# Reading a minibinder's interface with calcium and integrin-binding protein 1

The most distinctive residue at this site on bovine calcium and integrin-binding protein 1 is a leucine near the end of a helix, offering both a side chain for packing and a backbone for hydrogen bonding. Every structure and binding verdict here comes from computation, with no experimental measurement behind it.

Target sequence: GGSGSRLSKELLAEYQDLTFLTKQEILLAHRRFCELLPQEHRSVEESLQARVSLEQILSLPELKANPFKERICKVFSTSPSRDSLSFEDFLDLLSVFSDTATPDIKSHYAFRIFDFDDDGTLNREDLSQLVNCLTGESEDTRLSASEMKQLIDNILEESDIDRDGTINLSEFQHVISRSPDFASSFKIVL

Starting binder: EEEEEEEEEEEELEEAIERLREGMEKNLEEYLEEVEGVPDDEIREIFIGMQIYFMAILLAFLR

Co-folded model of the target and the binder:
Amino acid sequence: GGSGSRLSKELLAEYQDLTFLTKQEILLAHRRFCELLPQEHRSVEESLQARVSLEQILSLPELKANPFKERICKVFSTSPSRDSLSFEDFLDLLSVFSDTATPDIKSHYAFRIFDFDDDGTLNREDLSQLVNCLTGESEDTRLSASEMKQLIDNILEESDIDRDGTINLSEFQHVISRSPDFASSFKIVL
Amino acid sequence: EEEEEEEEEEEELEEAIERLREGMEKNLEEYLEEVEGVPDDEIREIFIGMQIYFMAILLAFLR
Repeated sequence: GGSGSRLSKELLAEYQDLTFLTKQEILLAHRRFCELLPQEHRSVEESLQARVSLEQILSLPELKANPFKERICKVFSTSPSRDSLSFEDFLDLLSVFSDTATPDIKSHYAFRIFDFDDDGTLNREDLSQLVNCLTGESEDTRLSASEMKQLIDNILEESDIDRDGTINLSEFQHVISRSPDFASSFKIVL
Repeated sequence: EEEEEEEEEEEELEEAIERLREGMEKNLEEYLEEVEGVPDDEIREIFIGMQIYFMAILLAFLR
């Protein structure tokens, strides 16, 4: 009997082809994913069919610390409610946040993370929510309405080439290209 | 007179940017106090790096 409790060589090769992750990173990701599952569901076969809830994923310190953790999970979730991750969803998340993913891929996903209403553009409400995520929920840390308006007005003046009151993906990526440290800082390492 | 109005608008924007930076730093400090006991200094460094980086992204939009 040769039934192993580890990912097969064929599946590992497939995951390496589909992601920016190394074999070791995939194996570590699988171990960390299985630790979130009930012990009776930790076999390889069950882990590959399982989904972990947002609450389970957010128990990982590497994600819990990220101010956009809920948006990140929603963007990478393939479930109908966008509130749970399969192992493959988890690998895609780690792949985009890896050191080897390209700046274009990273900026595309950053755009989706900031697009809080998922309508394909960043409007004033999305920009407000972005700033509030960064400054936190405390009234002591948040900007006043006047300060927020000044920031958002400036962001749109610099970025909204079409003057339609929103930022599209192309405009967003152009602005991000001016930040050479973006790709190296936009990462999650297990 | 027009130049004075432009200088006042630039000062107001600069003050708003400074308050944004202060708010982000204070939020980070409050979060780190809340997650005190995080088992790995590397995880804390990743969080700090991500917060600073998202600030740099936002500031790229602000000039």

That leucine is the target's Leu134. The 63-residue binder meets it with both helices: Met24, Phe54 and Leu58 rest against it, while Asn27 and Gln51 hydrogen-bond to its backbone. Each round mutates the baseline, meaning the best design so far.

## Round 1: Phe54→Tyr

The binder's Phe54, on the second helix, sits among the target's Pro67, Phe68, Phe114 and Leu134. If Phe54→Tyr is tested, it is predicted to come out level with the baseline, which stays.

Tyrosine keeps those neighbours and hydrogen-bonds to the target's Asn66. The bond may only repay the cost of taking the hydroxyl out of water.

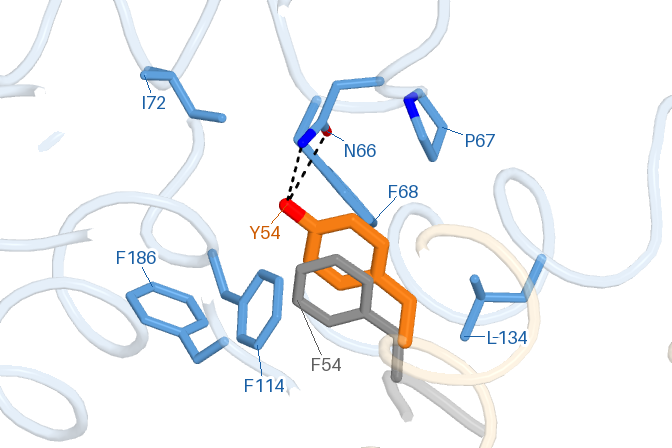
Phe54→Tyr, with the old side chain gray, the new one orange, and target residues including Asn66, Phe68 and Leu134 blue. Each close-up shows one of several predicted models, with close polar atoms joined by dashes; some don't hold up in repeat predictions, and the text doesn't count them.

## Round 2: Phe47→Leu and Phe61→Tyr

On the same helix, Phe47 touches the target's Ala65, and Phe61 occupies a pocket lined by Ile155, Ser159, Ile167, Phe172 and Val175. These mutations, when placed in the baseline, leave predicted binding where it was, and neither is kept.

Both replacements retain their partners, suggesting some latitude in size and polarity.

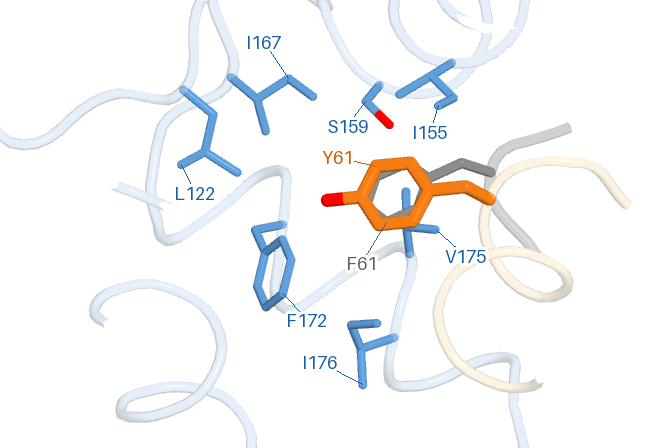
Phe61→Tyr among the target's Ile155, Ser159, Ile167, Phe172 and Val175.

## Round 3: Ala16→Lys and Leu20→Ile

On the binder's first helix, Ala16 lies against the target's Glu147 and Leu151, and Leu20 against Leu143 and Leu151. Note that this pair is expected to weaken the complex greatly, so it is dropped.

The variant cannot be placed reliably on the target. Lysine may crowd a space that suits alanine, or beta-branched isoleucine may fit poorly; their effects cannot be separated.

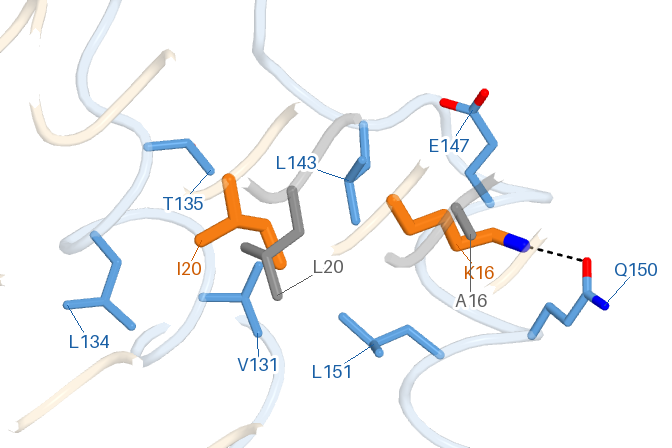
Ala16→Lys and Leu20→Ile, with the target's Leu143, Glu147 and Leu151.

## Round 4: Leu20→Asn and Ala60→Ser

Leu20, beside the target's Leu143 and Leu151, now changes with Ala60 on the second helix, whose backbone hydrogen-bonds to the target's Arg178. If these mutations go ahead, the baseline is predicted to be much the better binder, and it stands.

No dependable binding geometry emerges. Putting a polar amide against leucines is a plausible cause, although serine's lower helix preference could contribute.

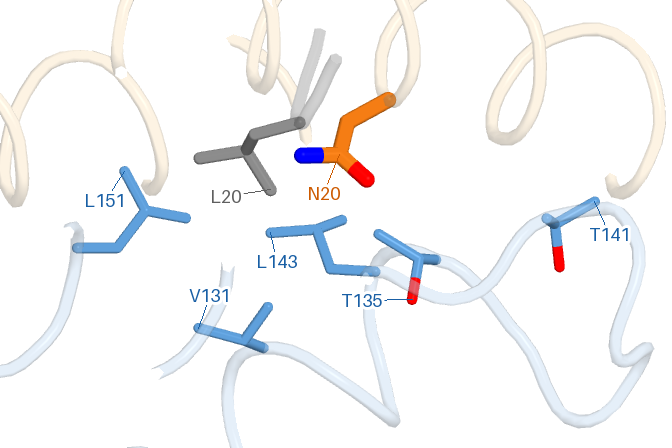
Leu20→Asn, overlaid on the earlier design's pose, near the target's Leu143 and Leu151.

## Round 5: Leu58→Glu

The binder's Leu58, on the second helix, contacts the target's Leu130 and Leu134. Predicted affinity after Leu58→Glu is essentially unchanged, and leucine stays.

Glutamate finds no lasting partner. Losing hydrophobic packing would ordinarily cost something, and the contacts do not explain this tolerance.

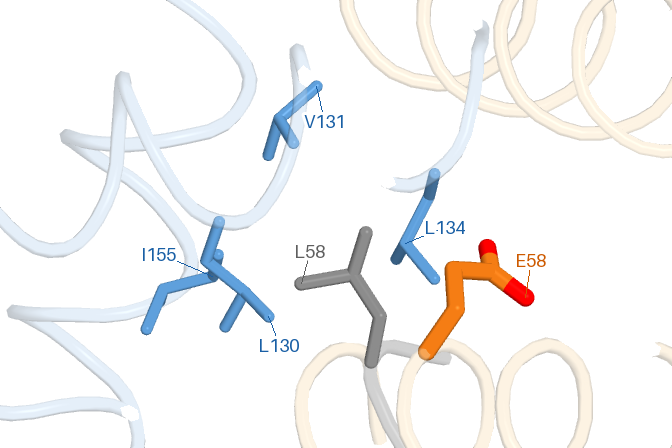
Leu58→Glu beside the target's Leu130, Val131, Leu134 and Ile155.

## Round 6: Phe54→Thr and Leu62→Ser

Phe54 nestles by the target's Phe68, Phe114 and Leu134, while Leu62, in the binder's tail, meets the target's Leu151, Asn154 and Ile155. If tested, the pair is expected to finish about even with the baseline, and it is not adopted.

Thr54 loses regular contact and Ser62 only grazes Asn154. The binder's Arg19 gains the target's Leu143, while Phe61 loses Ile167. Perhaps the remaining interface suffices without these large side chains.

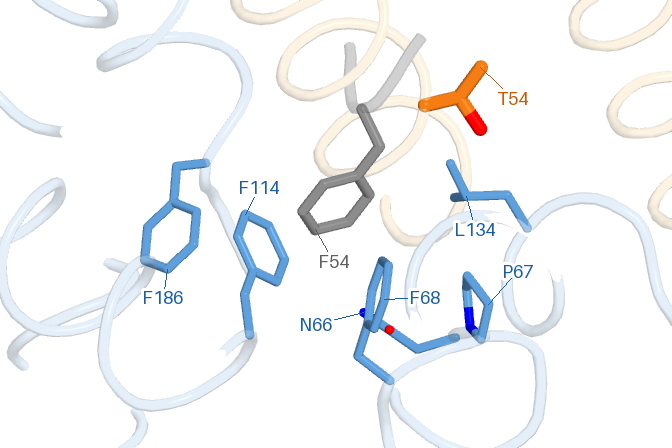
Phe54→Thr facing the target's Pro67, Phe68, Phe114 and Leu134.

## Round 7: Gly23→Tyr

Gly23, on the binder's first helix, just brushes the target's Thr135 and Thr141. Tyrosine, when placed here, shifts predicted binding sharply for the worse, so glycine remains.

The model gives no trustworthy placement. The helix probably passes too close to the target to accommodate a ring.

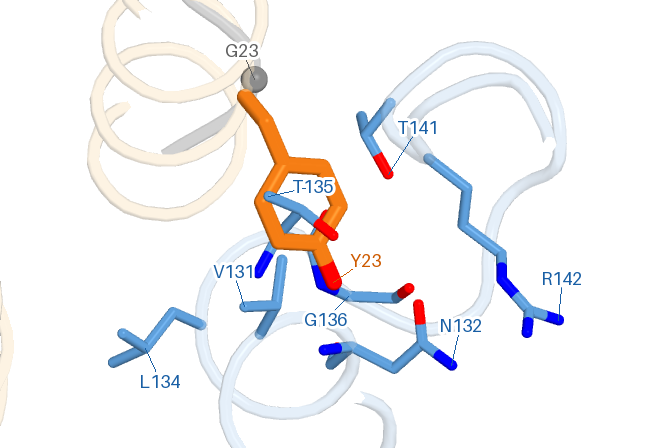
Gly23→Tyr, overlaid on the earlier design's pose, near the target's Thr135, Gly136 and Thr141.

## Round 8: Ile43→Tyr

Ile43, early in the binder's second helix, leans on the target's Pro61. Ile43→Tyr is expected to leave the complex about as stable as before, and is set aside.

Tyrosine meets the same proline, so its extra bulk apparently adds little useful packing.

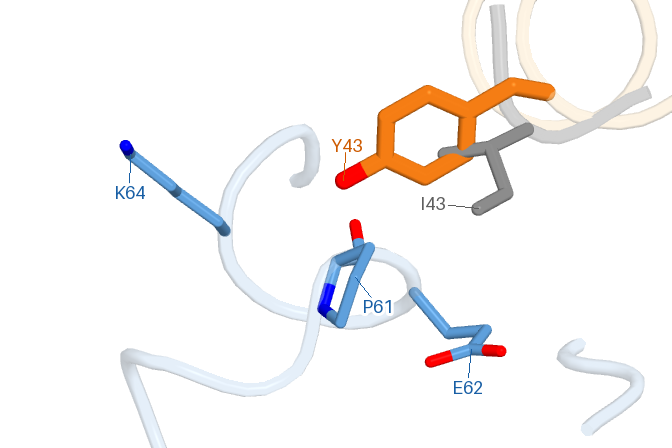
Ile43→Tyr beside the target's Pro61, Glu62 and Lys64.

## Round 9: Gly49→Asp

Gly49, within the binder's second helix, has no consistent target contact. If Gly49→Asp goes ahead, the baseline is predicted to be outperformed by a wide margin. This variant becomes the baseline.

Aspartate only skims the target's Ser185. Elsewhere, the binder's Asn27 gains packing against Leu134, and Phe47 against the target's Glu62 and Leu63. Replacing flexible glycine may steady the helix and help it seat, making the benefit indirect.

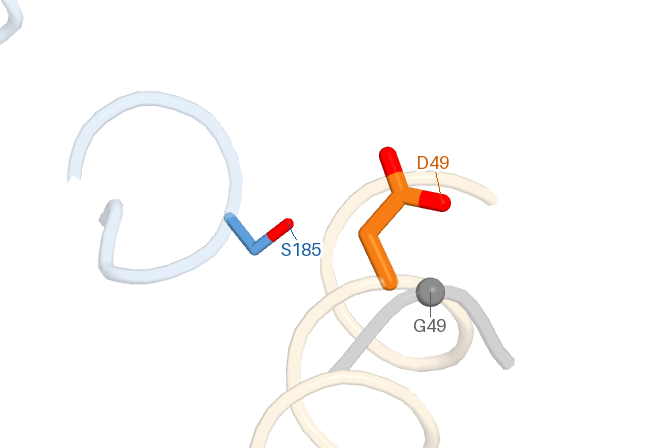
Gly49→Asp near the target's Ser185.

## Round 10: Glu42→Arg

The binder's Glu42, at the start of the second helix, has no regular partner on the target. Computed affinity after Glu42→Arg is greatly reduced, so glutamate stays.

Arginine forms a salt bridge with the target's Glu62 and a hydrogen bond to its Val189 backbone. Despite some other new contacts, the packing gained in round 9 disappears. The salt bridge may hold the binder in a poorer position.

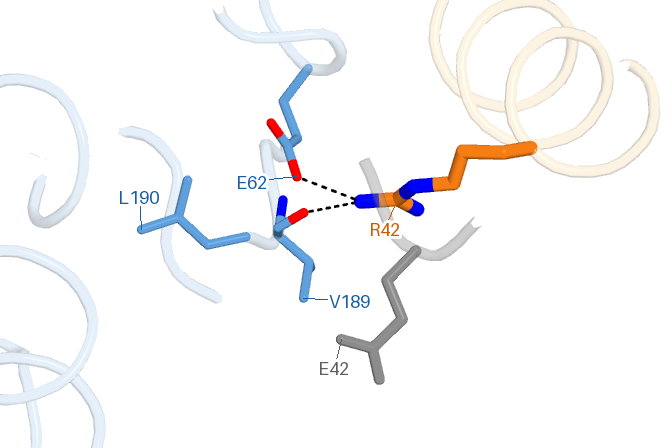
Glu42→Arg, with the old binder overlaid on the new pose, near the target's Glu62, Val189 and Leu190.

## Round 11: Glu8→Arg and Phe61→Met

Glu8, in the binder's acidic opening stretch, makes no persistent contact; Phe61 fills the pocket around the target's Ile155 and Phe172. Note that this pair is expected to strengthen the complex. Both mutations join the baseline.

Arg8 also lacks a partner, and Met61 retains only Ile155 and Phe172. The binder's Glu25, Tyr31 and Asp41 gain the target's Phe186, Glu62 and Leu28, respectively. Flexible methionine may allow reseating, or arginine may ease repulsion among the glutamates; neither can be credited alone.

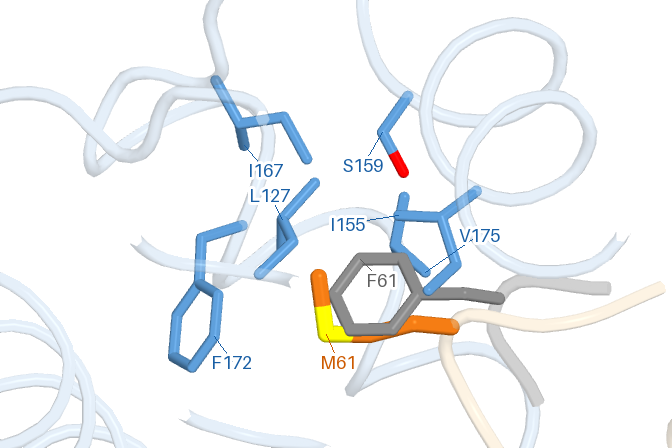
Phe61→Met among the target's Ile155, Ile167, Phe172 and Val175.

## Round 12: Met24→Tyr and Ala60→Pro

Met24, on the first helix, touches the target's Leu134, and Ala60 now rests on the target's Phe182. If tested, these mutations are predicted to fall far behind the baseline, and they are discarded.

Tyr24 keeps Leu134, while Pro60 meets the target's Val175 and Ser179. The binder shifts, and its Tyr31 loses a hydrogen bond to the target's Glu62 backbone. Proline, lacking an amide hydrogen, may distort the helix, though tyrosine's bulk could also matter.

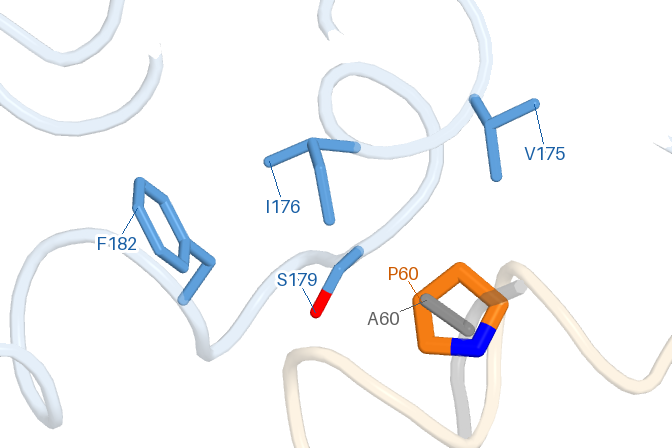
Ala60→Pro beside the target's Val175, Ile176, Ser179 and Phe182.

## Round 13: Glu3→Leu and Gln51→Leu

Glu3, near the binder's amino terminus, has no stable contact, while Gln51 on the second helix now hydrogen-bonds to the target's Asn66. The leucines, when placed in the baseline, leave modelled binding much as it was, and are not retained.

Leu3 stays unengaged, and Leu51 settles against the target's Pro67. Hydrophobic packing may offset the lost hydrogen bond, although other contacts also change.

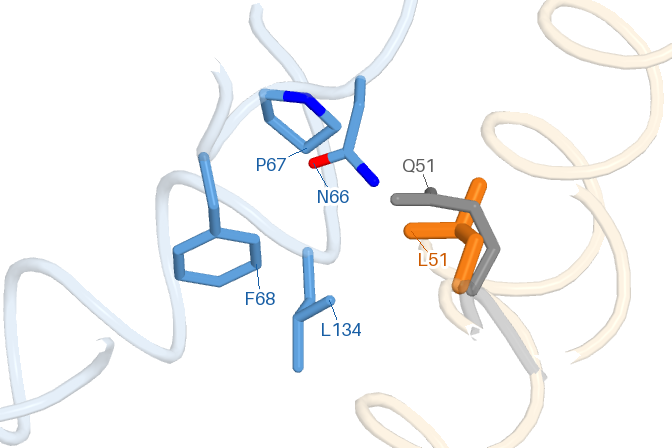
Gln51→Leu near the target's Asn66, Pro67, Phe68 and Leu134.

## Round 14: Glu30→Arg

Glu30, on the binder's first helix, does not consistently reach the target. Glu30→Arg is expected to leave the complex's strength about unchanged, so the baseline holds.

Arginine only brushes the target's Ser138 and Thr141, and the binder's Ile52 picks up Leu190. Position 30 is probably too peripheral for its charge to matter much.

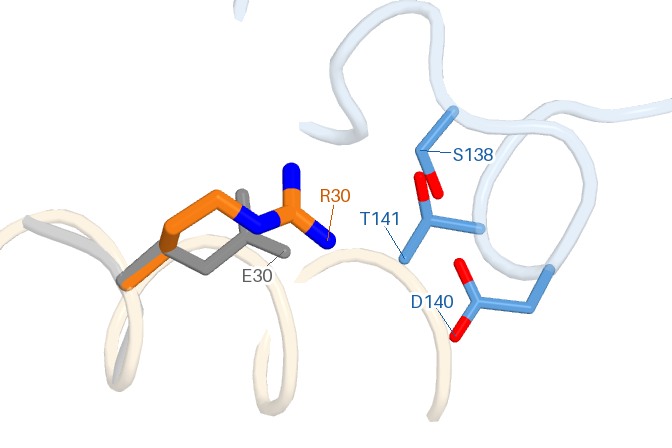
Glu30→Arg near the target's Ser138, Asp140 and Thr141.

## Round 15: Gly23→Ala and Ile57→Met

Gly23 lightly touches the target's Leu134, Thr135 and Thr141; Ile57, on the binder's second helix, contacts Phe114, Phe172 and Ile176. If these mutations go ahead, the baseline is predicted to be matched as a binder, and it stays.

Ala23 fits against both threonines, Met57 loses Phe114, and the binder shifts. Position 23 seems to accept a methyl group where a ring is too much, though the mutations could be offsetting each other.

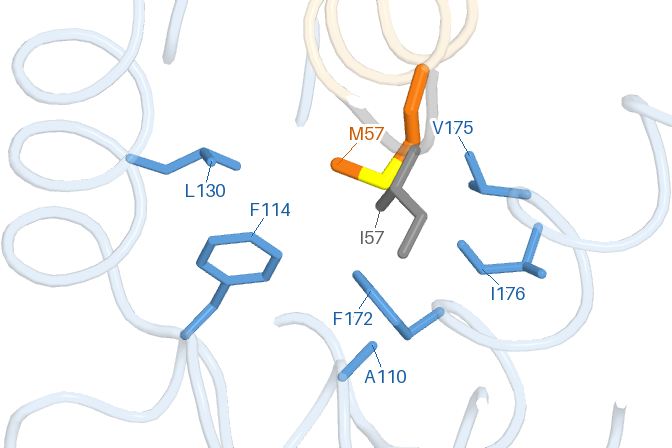
Ile57→Met among the target's Phe114, Phe172 and Ile176.

## What this target wants

The best design carries Glu8→Arg, Gly49→Asp and Phe61→Met, and is predicted to bind far better than the start.

Final binder: EEEEEEEREEEELEEAIERLREGMEKNLEEYLEEVEGVPDDEIREIFIDMQIYFMAILLAMLR

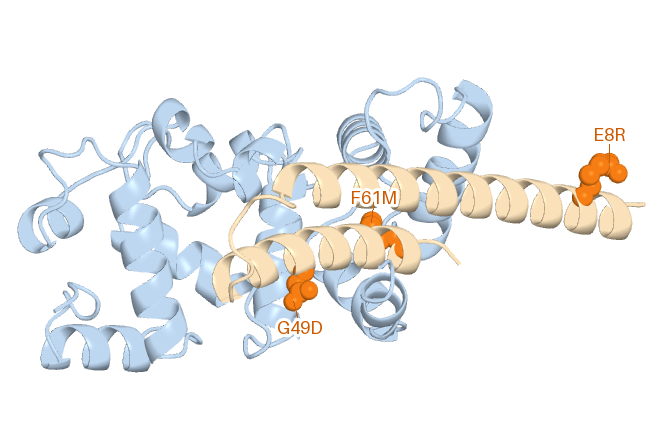
The final complex, with the target pale blue, the binder pale orange, and the side chains that differ from the start as orange spheres.

The predictions favor a largely hydrophobic second helix. In the final model, the binder's Ile43, Ile46 and Phe47 gather around the target's Leu94, Phe54 and Ile57 meet Phe114, and Met61 reaches Ile155 and Phe172. Individual positions can be forgiving, as 54, 58 and 62 show. Aspartate is favored over glycine at 49, perhaps for helix stability, even though it ends up near the target's like-charged Asp99.

On the binder's first helix, the predictions favor keeping Ala16 and Leu20 against the target's Leu151, and a small residue at 23. Arg19 supplies a salt bridge to the target's Glu147, and Asn27 an amide for Leu134's backbone.

They argue against bulk at binder position 23 and arginine at 42 and, less certainly because those mutations come in pairs, against replacing Leu20 or putting proline at 60. A new hydrogen bond or salt bridge does not by itself improve predicted binding, so judge it alongside what happens to the rest of the interface.